The target is an AAA domain-containing protein; the sequence shown may be one domain of it.

Target sequence: MAIRISIANQKGGCGKTSTAINLSDALRRSNYKVLFLDCDPQANATKLLQMAPEANPGVTELLLNPDMKVEECMTATKLPNVSLVRGNIRLASVENRLRDPAVYPIPIGVLKNKVRKDLPFDFVIFDTPPSLSLITMNALSASDHVIVPMESGSGFSFDGLDDLLNIISTVQGSVQADLAILGVLLTKHDARRNVCQAVFQMVKDRFKGDFLETTISMSTSAQKAELQRDTVLQFDRKCSASRDYLMLAQEVLTRLQVKPVPKTKGEGIRVATESVAEEPAQVG

Starting binder, the first parent sequence: MEEARRLRGLPPAQAIHKAIEEIFEFAKARARGEEPSPESREEFREALEVFMEAYRAWRRERR

In silico complex, binder last:
């Protein structure tokens, strides 16, 4: 049963795409299978993850073609065990295409019917646009959990969080009763600064035990990784941001009580002695 | 209030769609950096309530 997680906030620049791609890379490094849906019309995660530009059906076609199955949209990525459903600029037109009540009586629920829990993945990660759009509401409606990235430091504000929380509550009371806030994730955080310590405490006080204790440091390596279309874990495994994303993945696994996958089971297995014997061992 | 009352008079699926349009217009203003007035926030919350009422009505009609 796949665990479906949206990465959502209406503010741009808060680290949504970085969180989505680097959490996916951290999870796959622990031998989890991840399906990544790029729900942003800018398609930055797609450009980073894809092996090559392709004309495969993506999230747009998944939403707009009633007969499209998510399995038809999956492609491999540069990250082993991470599969991608592509984003593209045509996602910007989805809202106009879903306006017919006779065809789409519940227009926020279309993606939920496509991205089922019985998919052969351990996690599904949705990267959402920086808005409270119909696309974002579809991703939330298809999710079991939401992570809300927010920028730490002197520019921190709860502004807009209440609007997002109202949208989440509406989804919880309607299309996806099981949706839960996994936590607010503080990004661009410097634990040595008093202002960042104060922000962390304010978030902890507001969300109690439903906050993420892991924070993501401001990192020059993370900025460089984005320019080269790499995850930070691929670009510089030893930098602070890479350690932070590995810690984030562990916190997510712990909070969701996910069983560990043994590393030798899915990685480094020498097949020469474990080849499937197609012949009977004996004839009885 | 007047828009919310008009929406409640529609068939459930149509009311759902209209409430979502109101929610989306609020979200577009926020994305442009507009600080919502207390009245705009009240309209947003009313649209969310209309959505919930219409959704429940839609579900009852299918049962």
């Amino acid at each position: 049963m796949a665990i479906r997680i949206s990465i959502a906030n209406q503010k741009g620049g808060c680290g949504k795409t970085s969180t989505a791609i680097n959490l996916s890379d951290a999870l796959r490094r622990s031998n989890y299978k991840v399906l990544f849906l790029d729900c942003d019309p800018q398609a930055n995660a797609t450009k980073l993850l894809q092996m090559a530009p392709e004309a495969n059906p993506g999230v747009t076609e998944l939403l707009l073609n009633p007969d499209m199955k998510v399995e038809e949209c999956m492609t491999a990525t540069k990250l082993p065990n991470v599969s991608l459903v592509r984003g593209n600029i045509r996602l910007a037109s989805v809202e106009n295409r879903l306006r017919d009540p006779a065809v789409y009586p519940i227009p926020i629920g279309v993606l939920k019917n496509k991205v089922r829990k019985d998919l052969p993945f351990d996690f599904v990660i949705f990267d959402t646009p920086p808005s409270l759009s119909l696309i974002t509401m579809n991703a939330l409606s298809a999710s079991d959990h939401v992570i809300v990235p927010m920028e730490s430091g002197s520019g921190f504000s709860f502004d807009g969080l209440d609007d997002l929380l109202n949208i989440i509550s509406t989804v919880q009371g309607s299309v996806q009763a099981d949706l839960a806030i996994l936590g607010v994730l503080l990004t661009k955080h410097d634990a040595r600064r008093n202002v960042c310590q104060a922000v962390f405490q304010m978030v902890k006080d507001r969300f109690k035990g439903d906050f993420l204790e892991t924070t993501i440091s401001m990192s020059t390596s993370a900025q460089k990784a984005e320019l080269q279309r790499d995850t930070v874990l691929q670009f510089d495994r030893k930098c602070s941001a890479s350690r932070d994303y590995l810690m984030l993945a562990q916190e997510v696994l712990t909070r969701l009580q996910v069983k560990p996958v043994p590393k030798t089971k899915g990685e480094g297995i020498r097949v020469a002695t474990e080849s499937v014997a197609e012949e009977p061992a004996q004839v009885g | 209030m007047e828009e919310a009352r008009r929406l409640r008079g529609l068939p459930p699926a149509q009311a759902i769609h209209k409430a979502i349009e109101e929610i989306f217009e609020f979200a577009k203003a926020r994305a442009r950096g507009e600080e919502p007035s207390p009245e705009s926030r009240e309209e947003f919350r009313e649209a969310l309530e209309v959505f919930m009422e219409a959704y429940r009505a839609w579900r009852r009609e299918r049962r």

No binding experiment stands behind these pages: the structures and every effect on binding are predictions from a model.

### Round 1: H17R + I20F + M52S

Together, H17R, I20F and M52S leave predicted binding about level, so the parent sequence stays unchanged. H17, on helix 2, contacts target R99, P101 and P107, and its side chain hydrogen-bonds to the backbone of R99 and Y104. R17 keeps only the P101 contact. On the same helix, F20 holds I20's place against P107 and I108 and also reaches L134. On helix 3, S52 nearly loses M52's contacts with T170 and G173. The wider hydrophobic reach of F20 may offset what the other two positions give up.

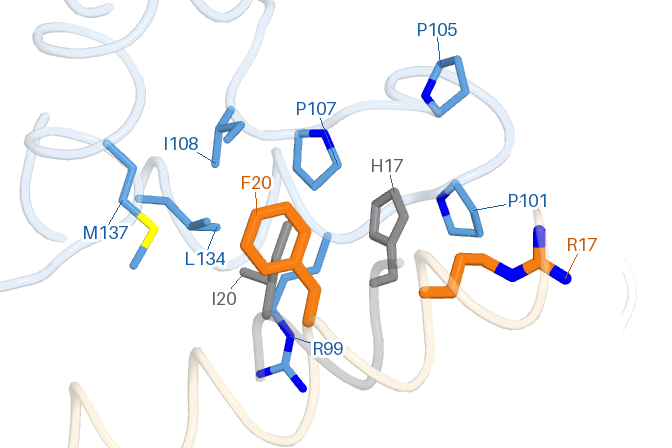
Binder replacements H17R and I20F, with the old side chains in gray, the new ones in orange and target residues including R99, P101, P107, I108 and L134 in blue. The close-ups each come from a single predicted structure, whose polar contacts are dashed; the text follows the consensus of the predictions, so the two can differ.

### Round 2: E21L + F44L

E21L with F44L is predicted to destabilize the complex by a wide margin, and neither replacement is kept. In the parent sequence, E21 on helix 2 forms a salt bridge with target R99, while F44 on helix 3 rests against D163 and I167. With both changed, the model finds no reliable placement for the binder, so no new contacts can be read. Leucine carries no charge to pair with R99, which may contribute, but the pair does not show which replacement matters more.

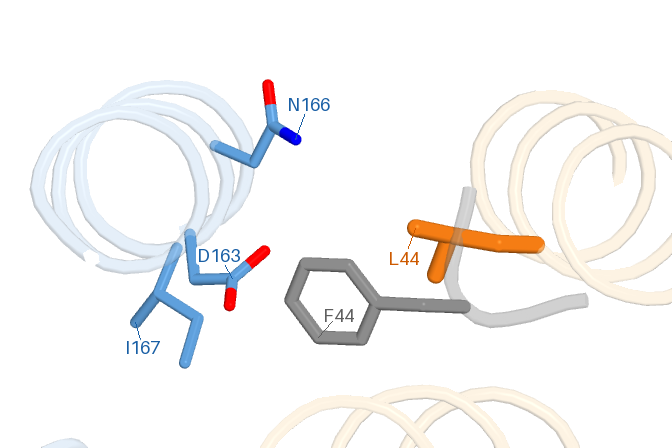
Binder replacement F44L beside target D163, N166 and I167.

### Round 3: I20Y + F44A

For I20Y plus F44A, the model predicts a large loss of binding; the parent sequence remains as it was. I20 normally sits against target P107 and I108, and F44 against D163 and I167. The placement is again unreliable, so the fate of these contacts is unknown. Alanine is far smaller than phenylalanine and probably leaves the D163/I167 site poorly filled, though I20Y could share the blame.

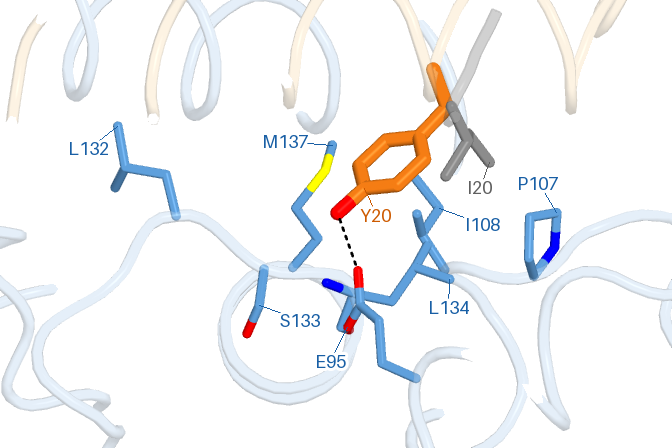
Binder replacement I20Y near target P107, I108, L134 and M137.

### Round 4: F44M + Y55I

Predicted affinity falls with F44M and Y55I, and both are dropped. M44 loses F44's contacts with target D163 and I167, keeping only a marginal touch on N166. Further along helix 3, Y55 contacts I106, S174 and V175, and its side chain hydrogen-bonds to the backbone of S174. I55 still meets I106 and S174 but has no hydroxyl, so that hydrogen bond goes. Lost aromatic contact and lost polarity are both plausible causes, and the round cannot separate them.

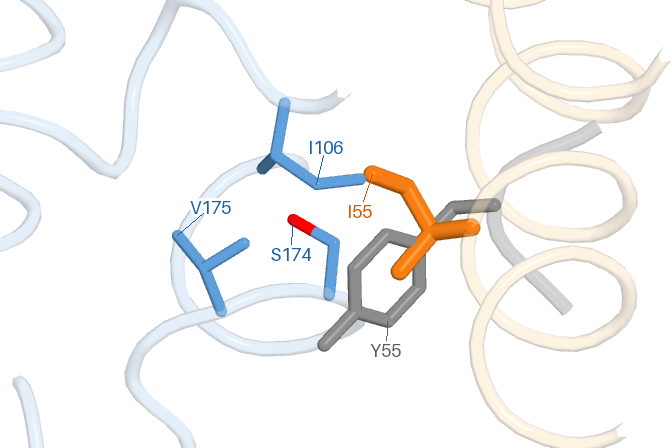
Binder replacement Y55I beside target I106, S174 and V175.

### Round 5: I20T + F44Y + M52E

The trio I20T, F44Y and M52E is expected to make a weaker binder, so the parent sequence is retained. T20 keeps P107 but loses target I108. Y44 hydrogen-bonds to the backbone of D163, yet no longer contacts I167. E52 keeps T170 and loses G173. The likeliest common thread is reduced hydrophobic contact, which one added hydrogen bond does not appear to repay.

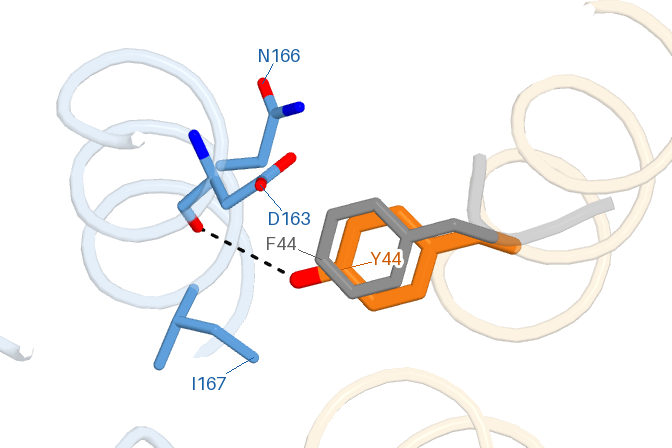
Binder replacement F44Y with target D163, N166 and I167.

### Round 6: H17L + R45S

With H17L and R45S, predicted binding is weaker, and neither is carried forward. L17 still touches target R99 and P101 but gives up P107 and both of H17's backbone hydrogen bonds. Position 45, on helix 3, has no lasting target contact before or after. Nearby, I20 shifts from P107 and I108 to L134. The H17 change looks the likelier source of the loss, but missing hydrogen bonds alone are not a full explanation, since H17R also lost them in a round that came out level.

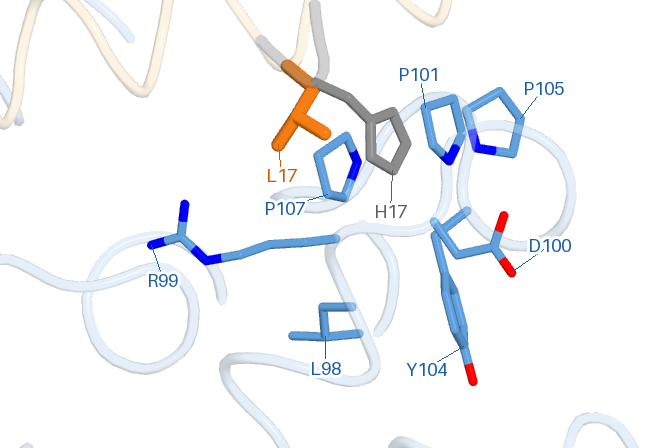
Binder replacement H17L among target R99, P101, Y104, P105 and P107.

### Round 7: F24W + R45Q + Y55W

F24W, R45Q and Y55W bring no clear predicted change, and the parent sequence stands. On helix 2, F24 contacts target E95 and S133; W24 keeps E95 only. Q45 gains no more than a faint touch on N166. W55 keeps Y55's contacts with I106, S174 and V175, along with the hydrogen bond to the backbone of S174. Tryptophan is also a large aromatic that can hydrogen-bond, which probably explains why position 55 tolerates it.

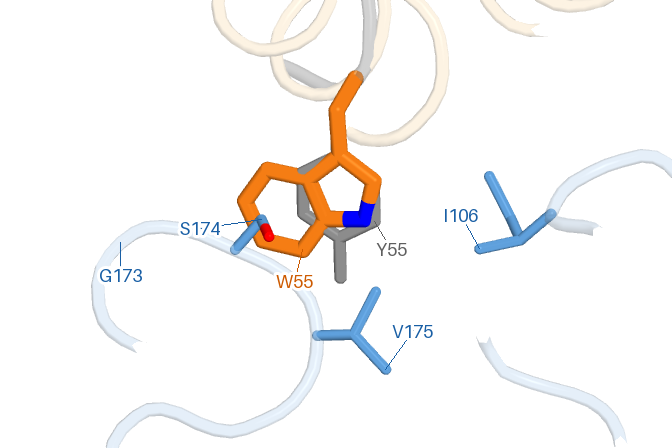
Binder replacement Y55W beside target I106, G173, S174 and V175.

### Round 8: F24L + L48F

F24L plus L48F is predicted to bind about as well as the parent sequence, which is therefore kept. L24 trades F24's contact with target E95 for L134 and M137, while holding S133. On helix 3, F48 keeps T170 but loses N166. Elsewhere, R41 loses its salt bridge with D163, though R30 still lies against that residue. New hydrophobic contacts may balance these losses.

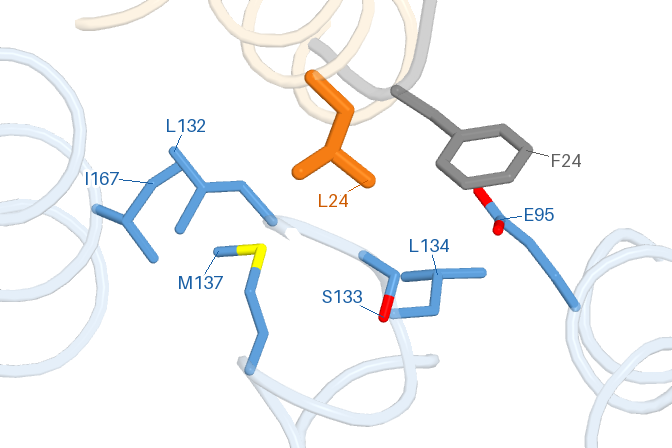
Binder replacement F24L near target E95, S133, L134 and M137.

### Round 9: R30H + Y55S

R30H and Y55S together give a large predicted loss, and both are discarded. R30, on helix 2, forms a salt bridge with target D163; H30 makes only slight contact there. S55 is likewise reduced to a light touch on I106 and S174, without Y55's hydrogen bond. Serine is too small to replace a tyrosine ring, and histidine is a weaker partner for an acidic residue than arginine. Either could drive the result.

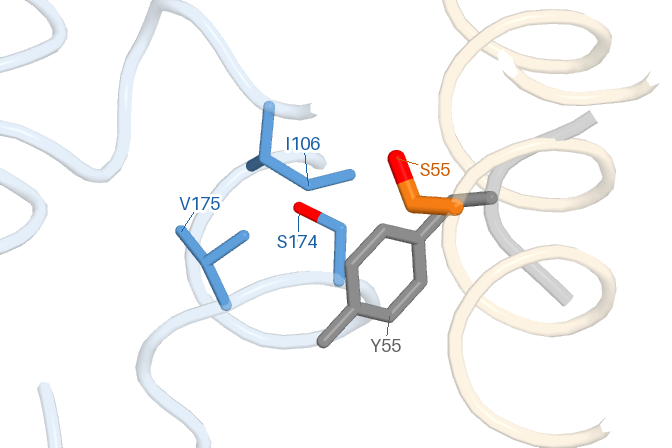
Binder replacement Y55S beside target I106, S174 and V175.

### Round 10: F44A + Y55S

F44A combined with Y55S is expected to be a far weaker binder, leaving the parent sequence in place. A44 has no lasting contact where F44 met target D163 and I167, and S55 only grazes I106 and S174. Two large aromatic side chains on helix 3 have become small ones, and the lost contact area is a reasonable explanation. How the damage divides between them is not resolved.

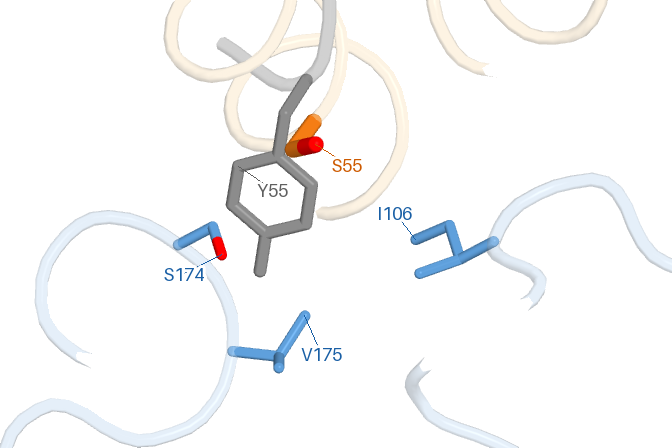
Binder replacement Y55S with target I106, S174 and V175.

### Round 11: I16L + F44D

I16L and F44D sharply lower predicted affinity, so neither is kept. On helix 2, I16 lightly touches target P105, I106 and P107; L16 settles against P107. D44, in contrast, loses F44's contacts altogether. An acidic side chain near target D163 should be repelled by its like charge, making F44D the probable main fault, though I16L was not tested apart from it.

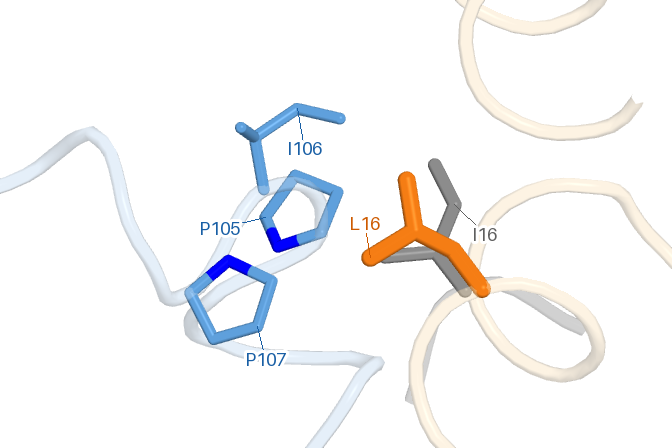
Binder replacement I16L near target P105, I106 and P107.

### Round 12: H17L + Y55M

Predicted binding drops steeply with H17L plus Y55M, and the parent sequence is unchanged. H17 contributes hydrogen bonds to the backbone of target R99 and Y104, and Y55 one to the backbone of S174. Neither leucine nor methionine can make such bonds through its side chain, which may be part of the problem. The model cannot place this binder reliably, so the new contacts are unknown.

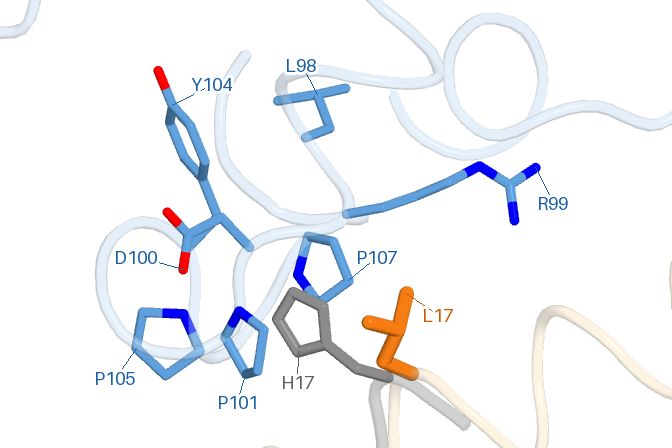
Binder replacement H17L among target R99, P101, Y104 and P107.

### Round 13: A13R + H17I + R45N

A13R, H17I and R45N leave the prediction essentially where it was, and none is adopted. R13, near the start of helix 2, loses A13's contact with target P105. I17 retains only P101 from H17's set. N45 gains a hydrogen bond to N166, and I20 adds L134 while losing I108. These gains may compensate for the losses, but the contacts do not settle the matter.

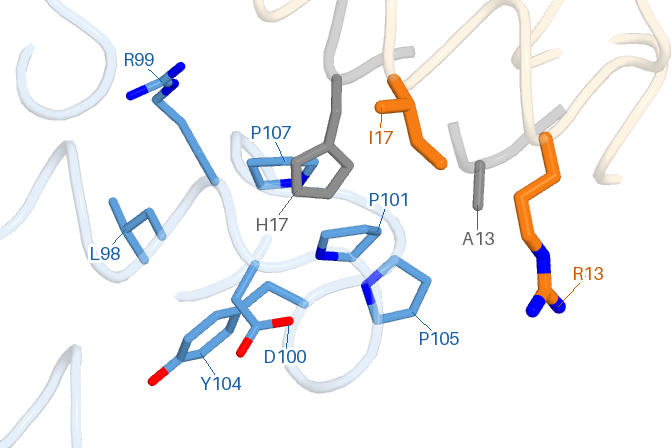
Binder replacements H17I and A13R near target R99, P101, Y104, P105 and P107.

### Round 14: I16S + F26G + Y55I

I16S, F26G and Y55I are predicted to destabilize the complex severely, and all three are dropped. The parent sequence places I16 near target P105, I106 and P107, F26 against D163, and Y55 against I106, S174 and V175. No reliable placement emerges after the changes. Each replacement removes hydrophobic or aromatic bulk, a likely shared cause, and glycine may also loosen helix 2.

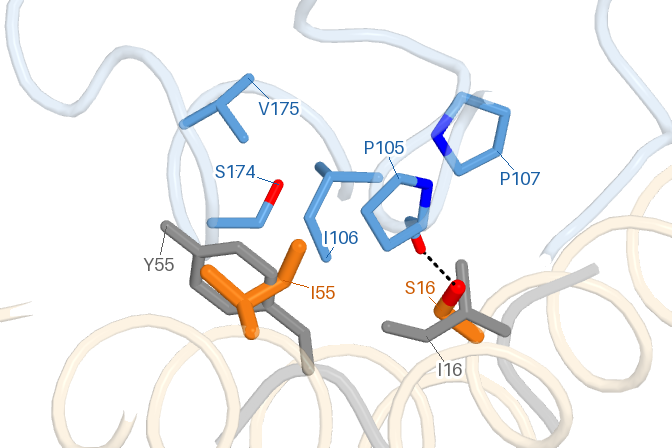
Binder replacements Y55I and I16S beside target P105, I106, P107, S174 and V175.

### Round 15: A13L + A31N

A13L with A31N yields a predicted gain, and both enter the new parent sequence. L13 keeps A13's contact with target P105 using a larger hydrophobic side chain. N31, toward the end of helix 2, reaches S131 and hydrogen-bonds to the backbone of L132, where A31 had no lasting contact. H17 now hydrogen-bonds to the backbone of P105 instead of R99. Added polar contact at 31 is a plausible contributor, but the two replacements were not separated.

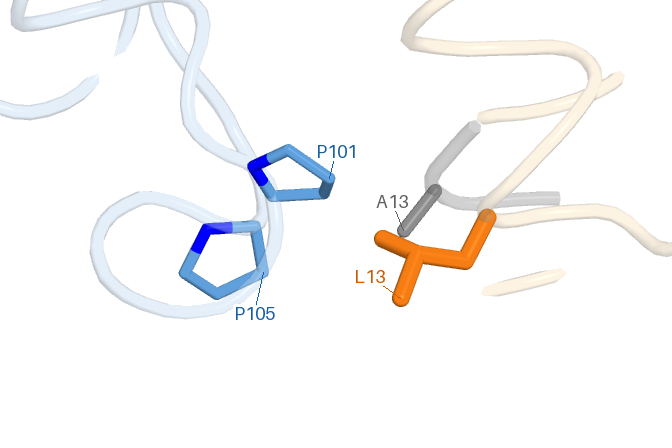
Binder replacement A13L beside target P101 and P105.

### Round 16: F24L + F26Y + A27L

Adding F24L, F26Y and A27L is expected to make a stronger binder, and the parent sequence now takes up all three. L24 keeps target E95, loses R99 and gains L134. Y26 still lies against D163 and now hydrogen-bonds to it, but loses L132. L27 holds A27's contact with L132 and extends to I167. Longer hydrophobic reach at 27 and a new hydroxyl at 26 fit the gain, though credit belongs to the set. R41's salt bridge with D163 is lost along the way.

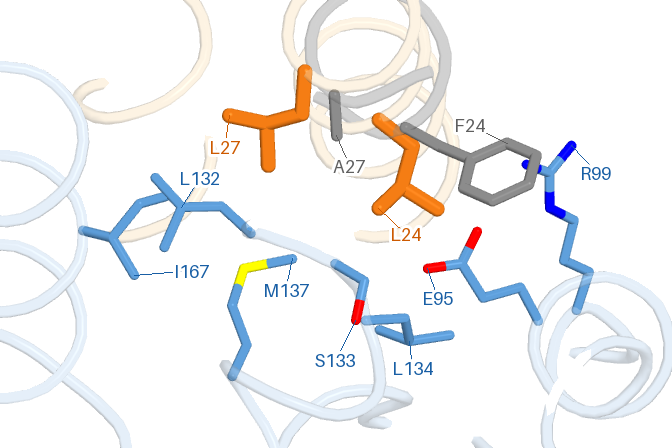
Binder replacements F24L and A27L near target E95, L132, L134, M137 and I167.

### Round 17: H17V + L27H + R56S

H17V, L27H and R56S bring a large predicted loss, so the parent sequence from the previous round is kept. V17 holds only target P101, losing P107 and the hydrogen bonds to the backbone of Y104 and P105. H27 touches S131, L132 and S133 but no longer I167. On helix 3, S56 loses R56's hydrogen bond to the backbone of G173, and N31's contacts disappear too. Polar contacts are lost at several points at once, which probably adds up.

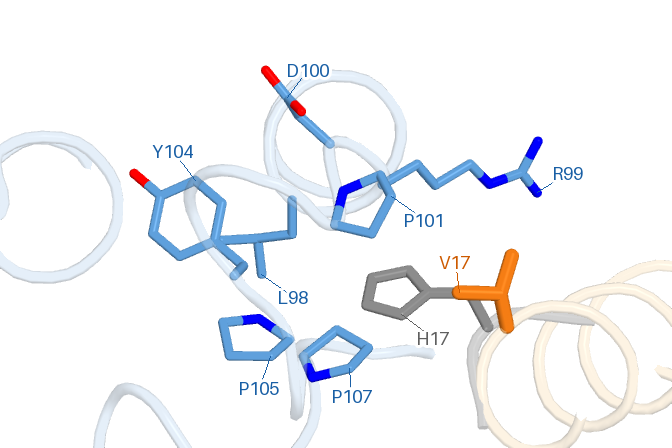
Binder replacement H17V among target R99, P101, Y104, P105 and P107.

### What this target wants from a binder

The best design carries A13L + A31N + F24L + F26Y + A27L and is predicted to bind far more strongly than the starting binder.

Final sequence: MEEARRLRGLPPLQAIHKAIEEILEYLKARNRGEEPSPESREEFREALEVFMEAYRAWRRERR

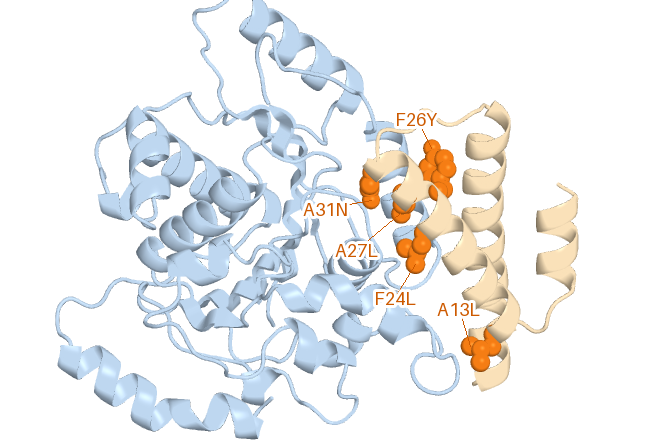
The whole final complex, with the target in pale blue, the binder in pale orange and the side chains that differ from the start as orange spheres.

The predictions favor two binder helices with hydrophobic side chains broken by well-placed polar ones. On helix 3, position 44 favors phenylalanine against target D163 and I167: leucine, alanine, methionine, tyrosine and aspartate all appeared in losing rounds, though always with other replacements. Position 55 favors a large aromatic that can hydrogen-bond near S174. Tyrosine and tryptophan fit; serine, isoleucine and methionine appeared only in losing sets.

On helix 2, leucine at 13, 24 and 27 suits the surface around P101, P105, L134, L132 and I167. Position 24 looks forgiving, since phenylalanine, tryptophan and leucine all serve. N31 and Y26 add hydrogen bonds at L132 and D163, and R30 suits the acidic patch of D159 and D163. H17 is best left alone, although arginine and isoleucine there came out level in mixed sets.

The things to avoid are small side chains at 44 or 55, acidic ones facing D163, and trading away several contacts at once. Because replacements were always made in groups, these remain leanings for single positions, not proofs.